# Redesigning an antibody Fv against an Agromyces DUF3562 protein

The target is a DUF3562 domain-containing protein from Agromyces.

Target sequence: MNESEEERAVEEVADRLAERFPGVPRNHVEEVVNDVHLALDGHRIRDFVPVLVEHDARKRLRDEGIRPTHIGDPPDAPPAPPMLRAGKG

Starting Fv, with VH and VL each numbered sequentially: VH: QVQLQQSGPRLVRPSQTLSLTCAISGDSITGSLRSWNWIRQSPSRGLEWLGYTRYSSYWSNDYAVSVKSRITVNPDTSRNQFTLQLNSVTPEDTALYYCARSWGFRGFQYWGQGTLVTVSS VL: QSALTQPASVSGSPGQSITISCTGTSSDVGNINRVSWYQQHPDKAPKVLLYYVSKRPSGVSSRFSGSKSGNTASLTISGLQAEDQADYHCSSTDSNYRSVFGGGTKLTVL

All structures and binding changes here come from computational predictions, and none has been measured.

## Candidate 1

Q: What does VH p.Gly31His + VH p.Ser32Lys + VL p.Tyr97His do? Both VH residues graze target Glu11, while VL Tyr97 hydrogen-bonds to target Glu30 and Asn34.

A: It is predicted to bind far worse than the start, which remains the running best. VH Lys32 gains a salt bridge to target Asp15, but VL His97 only brushes target Glu30, and VH Ser56 loses its hydrogen bonds. The weakened network around target Glu30 may outweigh the gain.

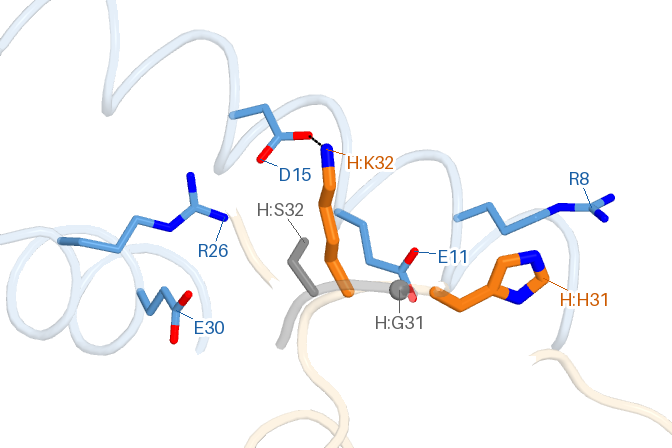
VH p.Gly31His + VH p.Ser32Lys near target Glu11 and Asp15, with old side chains gray, new ones orange and target residues blue. Each close-up shows one of several predicted models, with close polar atoms joined by dashes; only those that persist from model to model count as bonds in the text.

## Candidate 2

Q: How does VH p.Arg34Trp + VL p.Tyr51Asn + VL p.Lys55Tyr fare? VH Arg34 forms a salt bridge with target Glu11, and both VL residues contact target Leu38 and Asp41.

A: The combination is computed to be strongly unfavorable and is dropped. No reliable binding arrangement emerges, perhaps because two separate contact patches change at once.

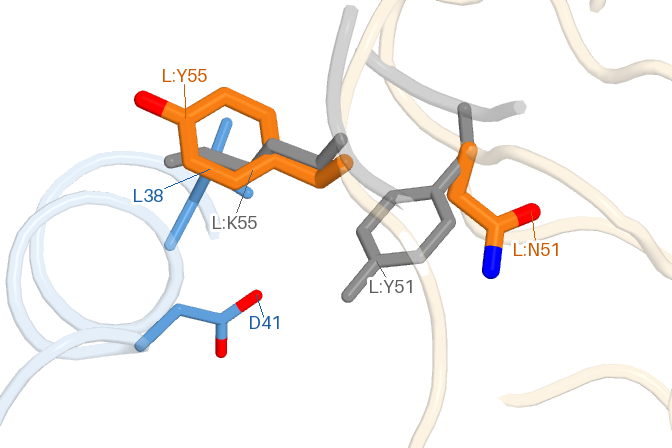
VL p.Tyr51Asn + VL p.Lys55Tyr, with target Leu38 and Asp41.

## Candidate 3

Q: What about VH p.Ser32Tyr + VH p.Arg34His + VH p.Trp103Asn? The serine grazes target Glu11, the arginine pairs with it, and the tryptophan lies against target Glu7, Val10, Glu11 and His37.

A: This is predicted to be severely damaging, so the start stays. The complex is too uncertain to read contacts from, though asparagine probably cannot replace tryptophan's broad ring surface.

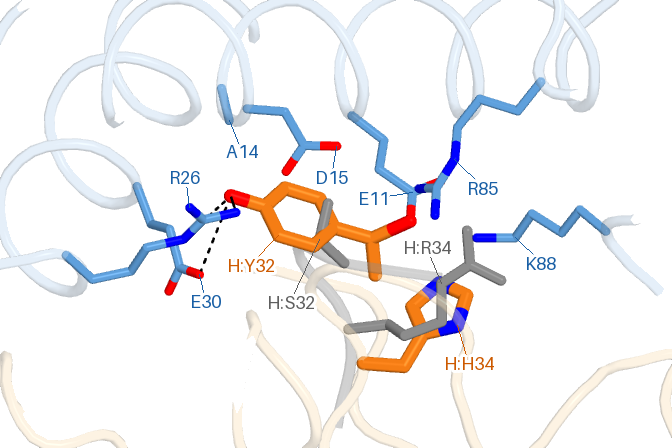
VH p.Ser32Tyr + VH p.Arg34His, with target Glu11, Ala14 and Asp15.

## Candidate 4

Q: What follows from VL p.Arg34His + VL p.Tyr52Asn + VL p.Ser95Asn? The arginine makes a salt bridge to target Glu31, which the serine also touches. The tyrosine hydrogen-bonds to target Asp35 and rests on target Leu38.

A: The candidate is predicted to bind worse and is set aside. The binder shifts, with VL Asn95 hydrogen-bonding to target Glu31 and VL His34 making only glancing contact. VL Asn52 still meets target Leu38, but having smaller side chains at both VL 34 and 52 may loosen the fit.

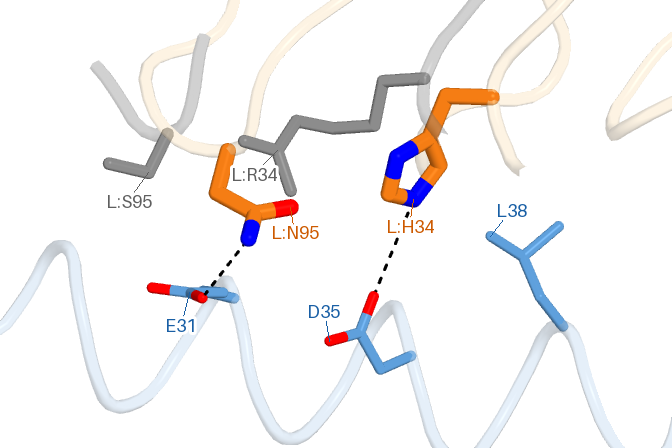
VL p.Arg34His + VL p.Ser95Asn, with target Glu31, Asp35 and Leu38.

## Candidate 5

Q: What happens with VH p.Ser28Ala + VH p.Trp103Arg + VH p.Phe105Leu? The serine has no consistent target contact, the tryptophan covers the patch around target Val10, and the phenylalanine leans on target Glu31 and Asn34.

A: The result is computed to be highly unfavorable and is not kept. The binder cannot be placed with confidence. Losing VH Trp103 is a plausible cause, shared with candidate 3 but isolated in neither.

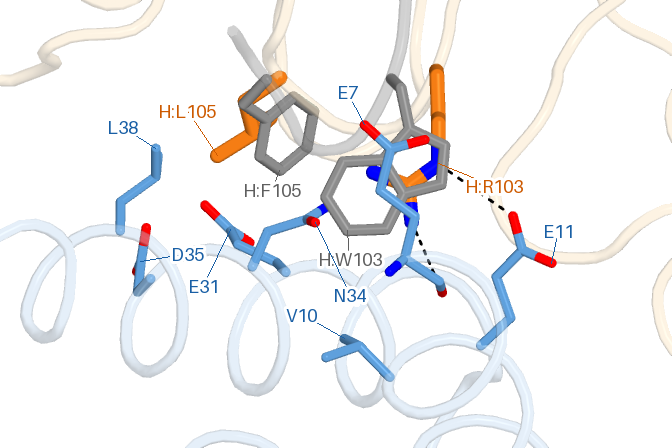
VH p.Trp103Arg + VH p.Phe105Leu, with target Val10, Glu11, Glu31 and Asn34.

## Candidate 6

Q: How about VH p.Leu33Asp + VH p.Ser56Gly + VH p.Arg106Ser? The leucine nestles among target Val10, Glu11, Ala14 and Glu30, and the serine hydrogen-bonds to target Arg26 and Glu30. The arginine contacts target His37 and Leu38 and pairs with target Asp41.

A: It is predicted to bind much worse and is discarded. There is no dependable structure, but placing aspartate between target glutamates while removing a salt bridge probably makes a poor charge match.

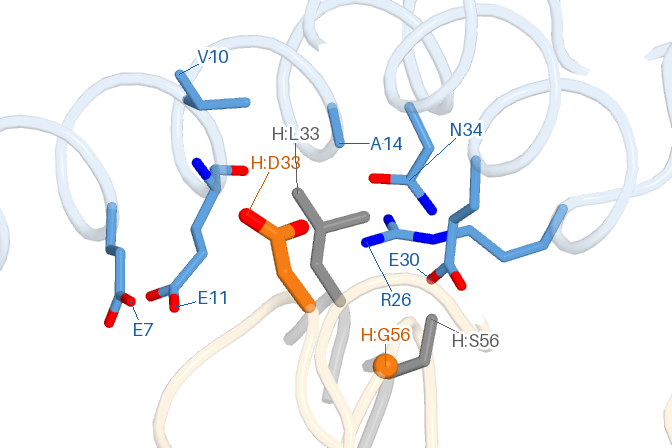
VH p.Leu33Asp + VH p.Ser56Gly overlaid on the earlier design's pose, with target Val10, Glu11, Arg26 and Glu30.

## Candidate 7

Q: What comes of VH p.Arg54Glu + VH p.Gly104Asn + VL p.Ser95Asp? VH Arg54 bonds to target Asn27 and Glu30, VH Gly104 skims target Asn34 and Leu38, and VL Ser95 touches target Glu31.

A: These replacements are predicted to be very damaging and are left behind. No trustworthy complex results, possibly because the added carboxylates repel target Glu30 and Glu31.

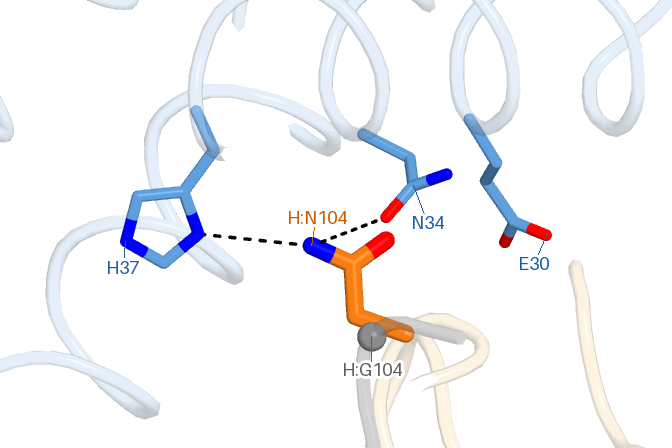
VH p.Gly104Asn, with target Glu30, Asn34 and His37.

## Candidate 8

Q: Where does VH p.Ser56Asn + VL p.Tyr51Arg + VL p.Tyr52Arg lead? The serine bonds to target Arg26 and Glu30. Both tyrosines rest on target Leu38, hydrogen-bonding to target Asp41 and Asp35 respectively.

A: It is predicted to bind far worse, leaving the running best unchanged. The arginines find salt bridges among target Glu3, Glu7 and Asp41, but the binder moves and VH Arg101 loses its bridge to target Glu7. Extra charge pairs apparently do not make up for the original fit.

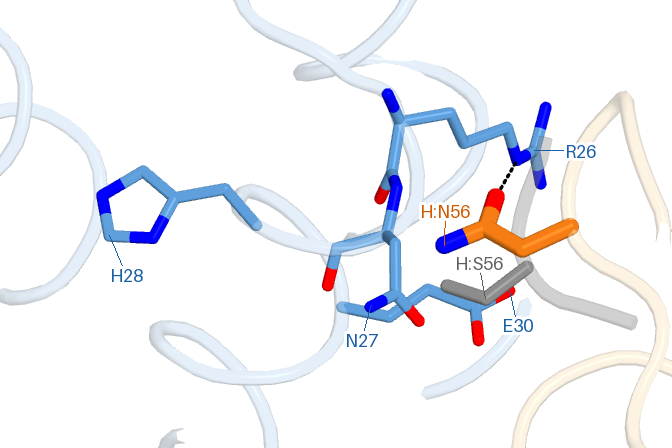
VH p.Ser56Asn near target Arg26, Asn27 and Glu30, with the old binder overlaid on the new pose.

## Candidate 9

Q: What is the effect of VH p.Gly104Tyr + VH p.Arg106Met + VL p.Tyr52Trp? All three original residues border target Leu38, and the arginine also pairs with target Asp41.

A: The set is computed to be strongly unfavorable and is dropped. The binder's placement is uncertain, so crowding by larger rings and the missing positive charge are only possible explanations.

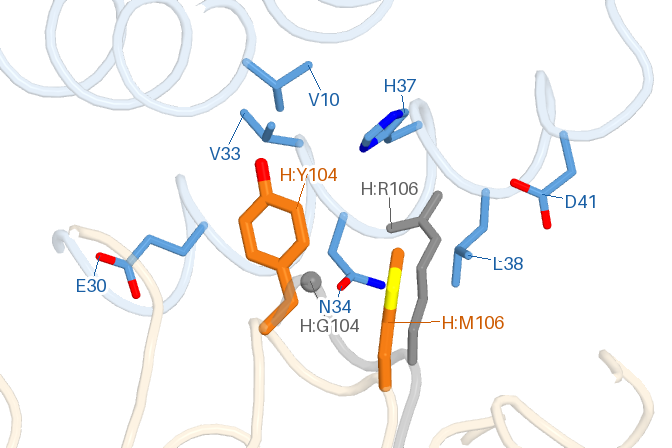
VH p.Gly104Tyr + VH p.Arg106Met, with target Asn34, His37, Leu38 and Asp41.

## Candidate 10

Q: What does VH p.Arg34Lys do? The arginine pairs with target Glu11 and sits near the positive charge of target Arg8.

A: The replacement is predicted to be advantageous and enters the running best. Lysine keeps the salt bridge without the close approach to target Arg8, which probably eases repulsion. New hydrogen bonds also link VH Ser32 to target Asp15 and the target Glu11 backbone, and VH Ser57 to target Arg26.

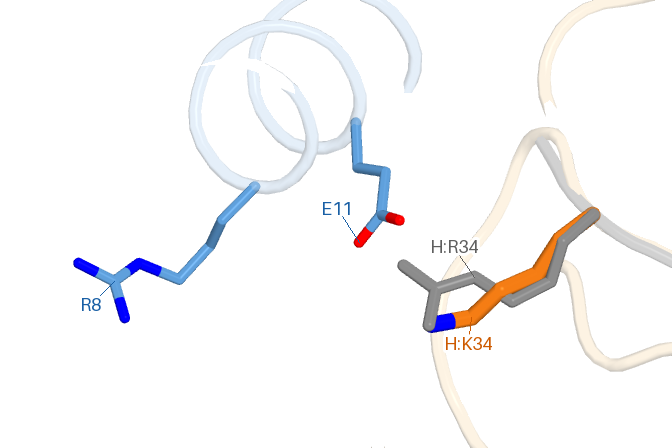
VH p.Arg34Lys, with target Arg8 and Glu11.

## Candidate 11

Q: How does VH p.Ser32Asn + VH p.Ser35Thr + VL p.Ile32Tyr compare? VH Ser32 now bonds to target Glu11 and Asp15, while the other two have no stable target contact.

A: It is predicted to bind better, and all three replacements carry forward. VH Asn32 keeps the bonds and adds packing against target Glu11, VL Tyr32 grazes target Glu31, and VH Thr35 stays off the interface. VL Ser95 gains a hydrogen bond to target Glu31, but VH Lys34 loses its salt bridge and VL Tyr52 its hydrogen bond. These mixed contacts do not clearly explain the gain.

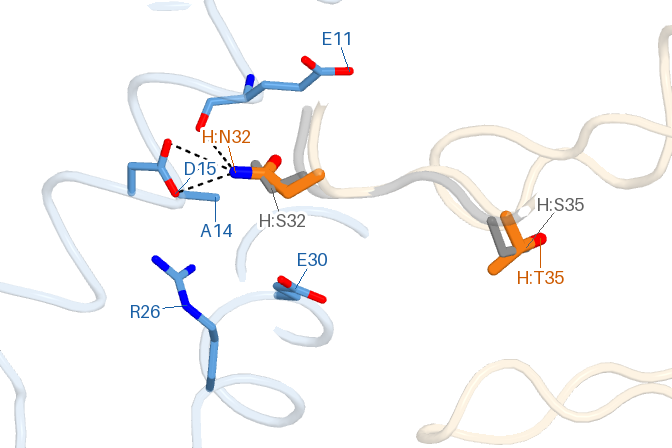
VH p.Ser32Asn + VH p.Ser35Thr, with target Glu11, Ala14 and Asp15.

## Candidate 12

Q: What about VH p.Gly104Leu + VH p.Phe105Lys + VL p.Tyr32Asn? The glycine skims target Asn34 and Leu38, the phenylalanine lies against target Glu31 and Asn34, and the tyrosine brushes target Glu31.

A: This is computed to be unfavorable and is not adopted. VH Leu104 presses on target Asn34, VH Lys105 bonds to target Asn27 and Glu31, and VL Asn32 makes no lasting contact. Neighboring VH Trp103 and Arg106 each lose some packing, suggesting a disturbed CDR-H3 loop.

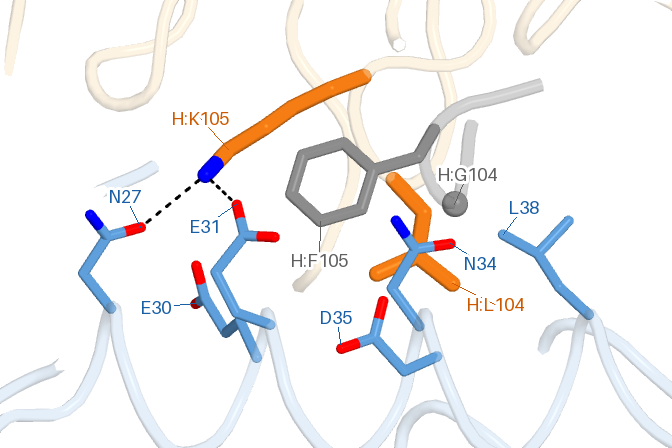
VH p.Gly104Leu + VH p.Phe105Lys, with target Asn27, Glu31 and Asn34.

## Candidate 13

Q: What happens with VH p.Gly31Met + VH p.Arg106Glu + VL p.Tyr97Phe? The glycine grazes target Glu11, the arginine engages target His37, Leu38 and Asp41, and the tyrosine hydrogen-bonds to target Glu30.

A: The combination is predicted to be severely damaging, so the running best stands. VH Met31 packs against target Glu11, but VH Glu106 lies near the like-charged target Glu7. VL Phe97 touches target Asn27 and Glu30 with no hydroxyl to offer. Charge reversal and lost hydrogen bonds probably both contribute.

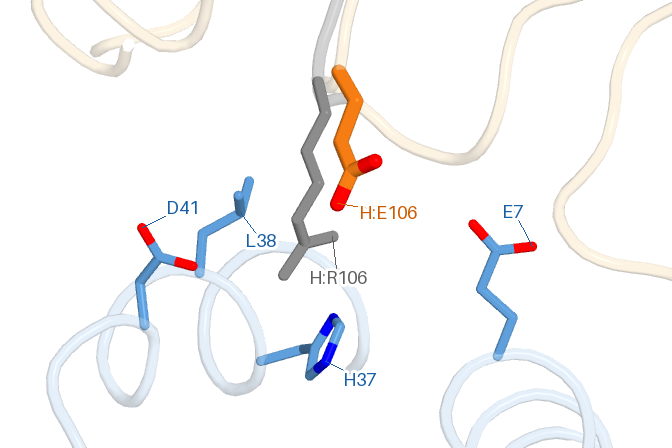
VH p.Arg106Glu, with target Glu7, His37, Leu38 and Asp41.

## Candidate 14

Q: How does VH p.Gly104Ile + VL p.Tyr51Ser + VL p.Ser95Ala fare? The glycine lightly meets target Asn34, the tyrosine holds target Leu38 and Asp41, and the serine hydrogen-bonds to target Glu31.

A: It is predicted to bind much worse and is discarded. VH Ile104 rests on target Asn34, but VL Ser51 falls out of contact and VL Ala95 cannot keep the hydrogen bond. VH Arg106 also loses its salt bridge, so a weaker hold on target Asp41 may be part of the cause.

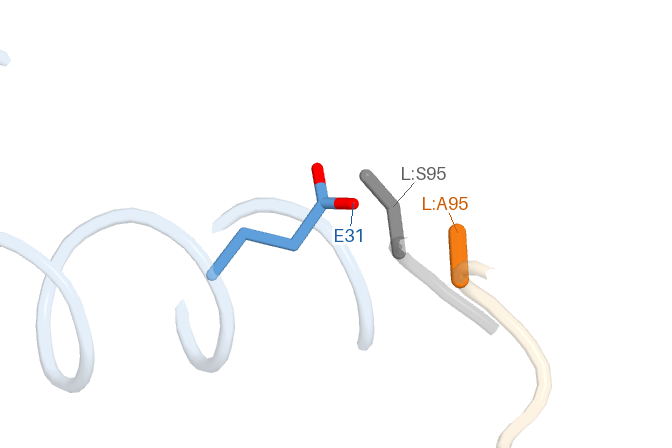
VL p.Ser95Ala, with target Glu31.

## Candidate 15

Q: What follows from VH p.Asn32Ser + VH p.Phe105Gly + VL p.Arg34Tyr? The asparagine bonds to target Glu11 and Asp15, the phenylalanine leans on target Glu31 and Asn34, and the arginine pairs with target Glu31.

A: The candidate is computed to be favorable and becomes the running best. The restored VH Ser32 keeps the hydrogen bonds, and VH Gly105 only skims the target. VL Tyr34 packs against target Glu31 and hydrogen-bonds to target Asp35, while VL Tyr52 and VH Lys34 recover their earlier bonds. Removing the phenylalanine may make room for the new tyrosine, though neither replacement is tested alone.

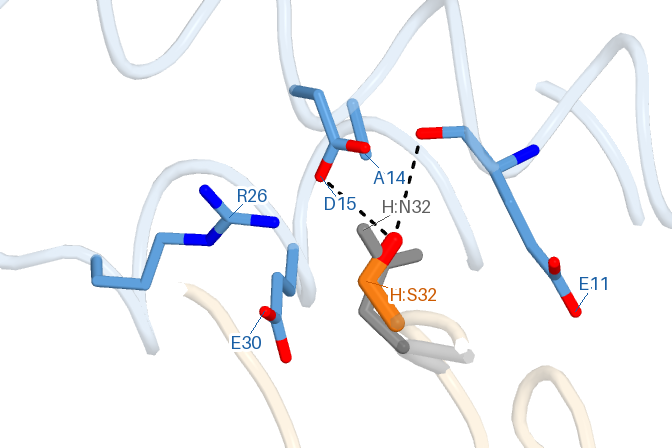
VH p.Asn32Ser, with target Glu11, Ala14 and Asp15.

## What this target wants from a binder

The overall best is candidate 15, predicted to bind far better than the start, with a confidently modelled interface. It carries VH p.Arg34Lys + VH p.Ser35Thr + VH p.Phe105Gly + VL p.Ile32Tyr + VL p.Arg34Tyr.

Final sequence: VH: QVQLQQSGPRLVRPSQTLSLTCAISGDSITGSLKTWNWIRQSPSRGLEWLGYTRYSSYWSNDYAVSVKSRITVNPDTSRNQFTLQLNSVTPEDTALYYCARSWGGRGFQYWGQGTLVTVSS VL: QSALTQPASVSGSPGQSITISCTGTSSDVGNYNYVSWYQQHPDKAPKVLLYYVSKRPSGVSSRFSGSKSGNTASLTISGLQAEDQADYHCSSTDSNYRSVFGGGTKLTVL

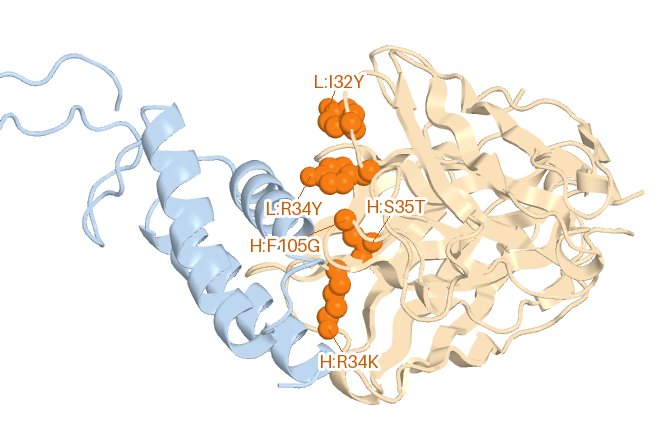
The whole final complex, with the target pale blue, the binder pale orange and side chains that differ from the start as orange spheres.

On this largely helical, acidic surface, the predictions favor well-placed positive charges: VH Lys34, Arg54, Arg101 and Arg106 pair with target Glu11, Glu30, Glu7 and Asp41 respectively. Only the preference for lysine over arginine at VH 34 is isolated, so the other lessons are inferred from contacts and grouped replacements.

The predictions also favor hydrophobic VH Leu33 and Trp103 around target Val10, and tyrosines at VL 34, 51 and 52, which combine ring packing with hydrogen bonds to target Asp35 or Asp41. Small polar serines at VH 32 and 56, together with VL Asn96 and Tyr97, supply further hydrogen bonds.

They disfavor designs that put acidic residues against this surface, replace VH Trp103 or VL Tyr51, Tyr52 or Tyr97, or enlarge VH Gly104. Even a new salt bridge appears to be a poor trade when it disturbs the surrounding packing and hydrogen bonds.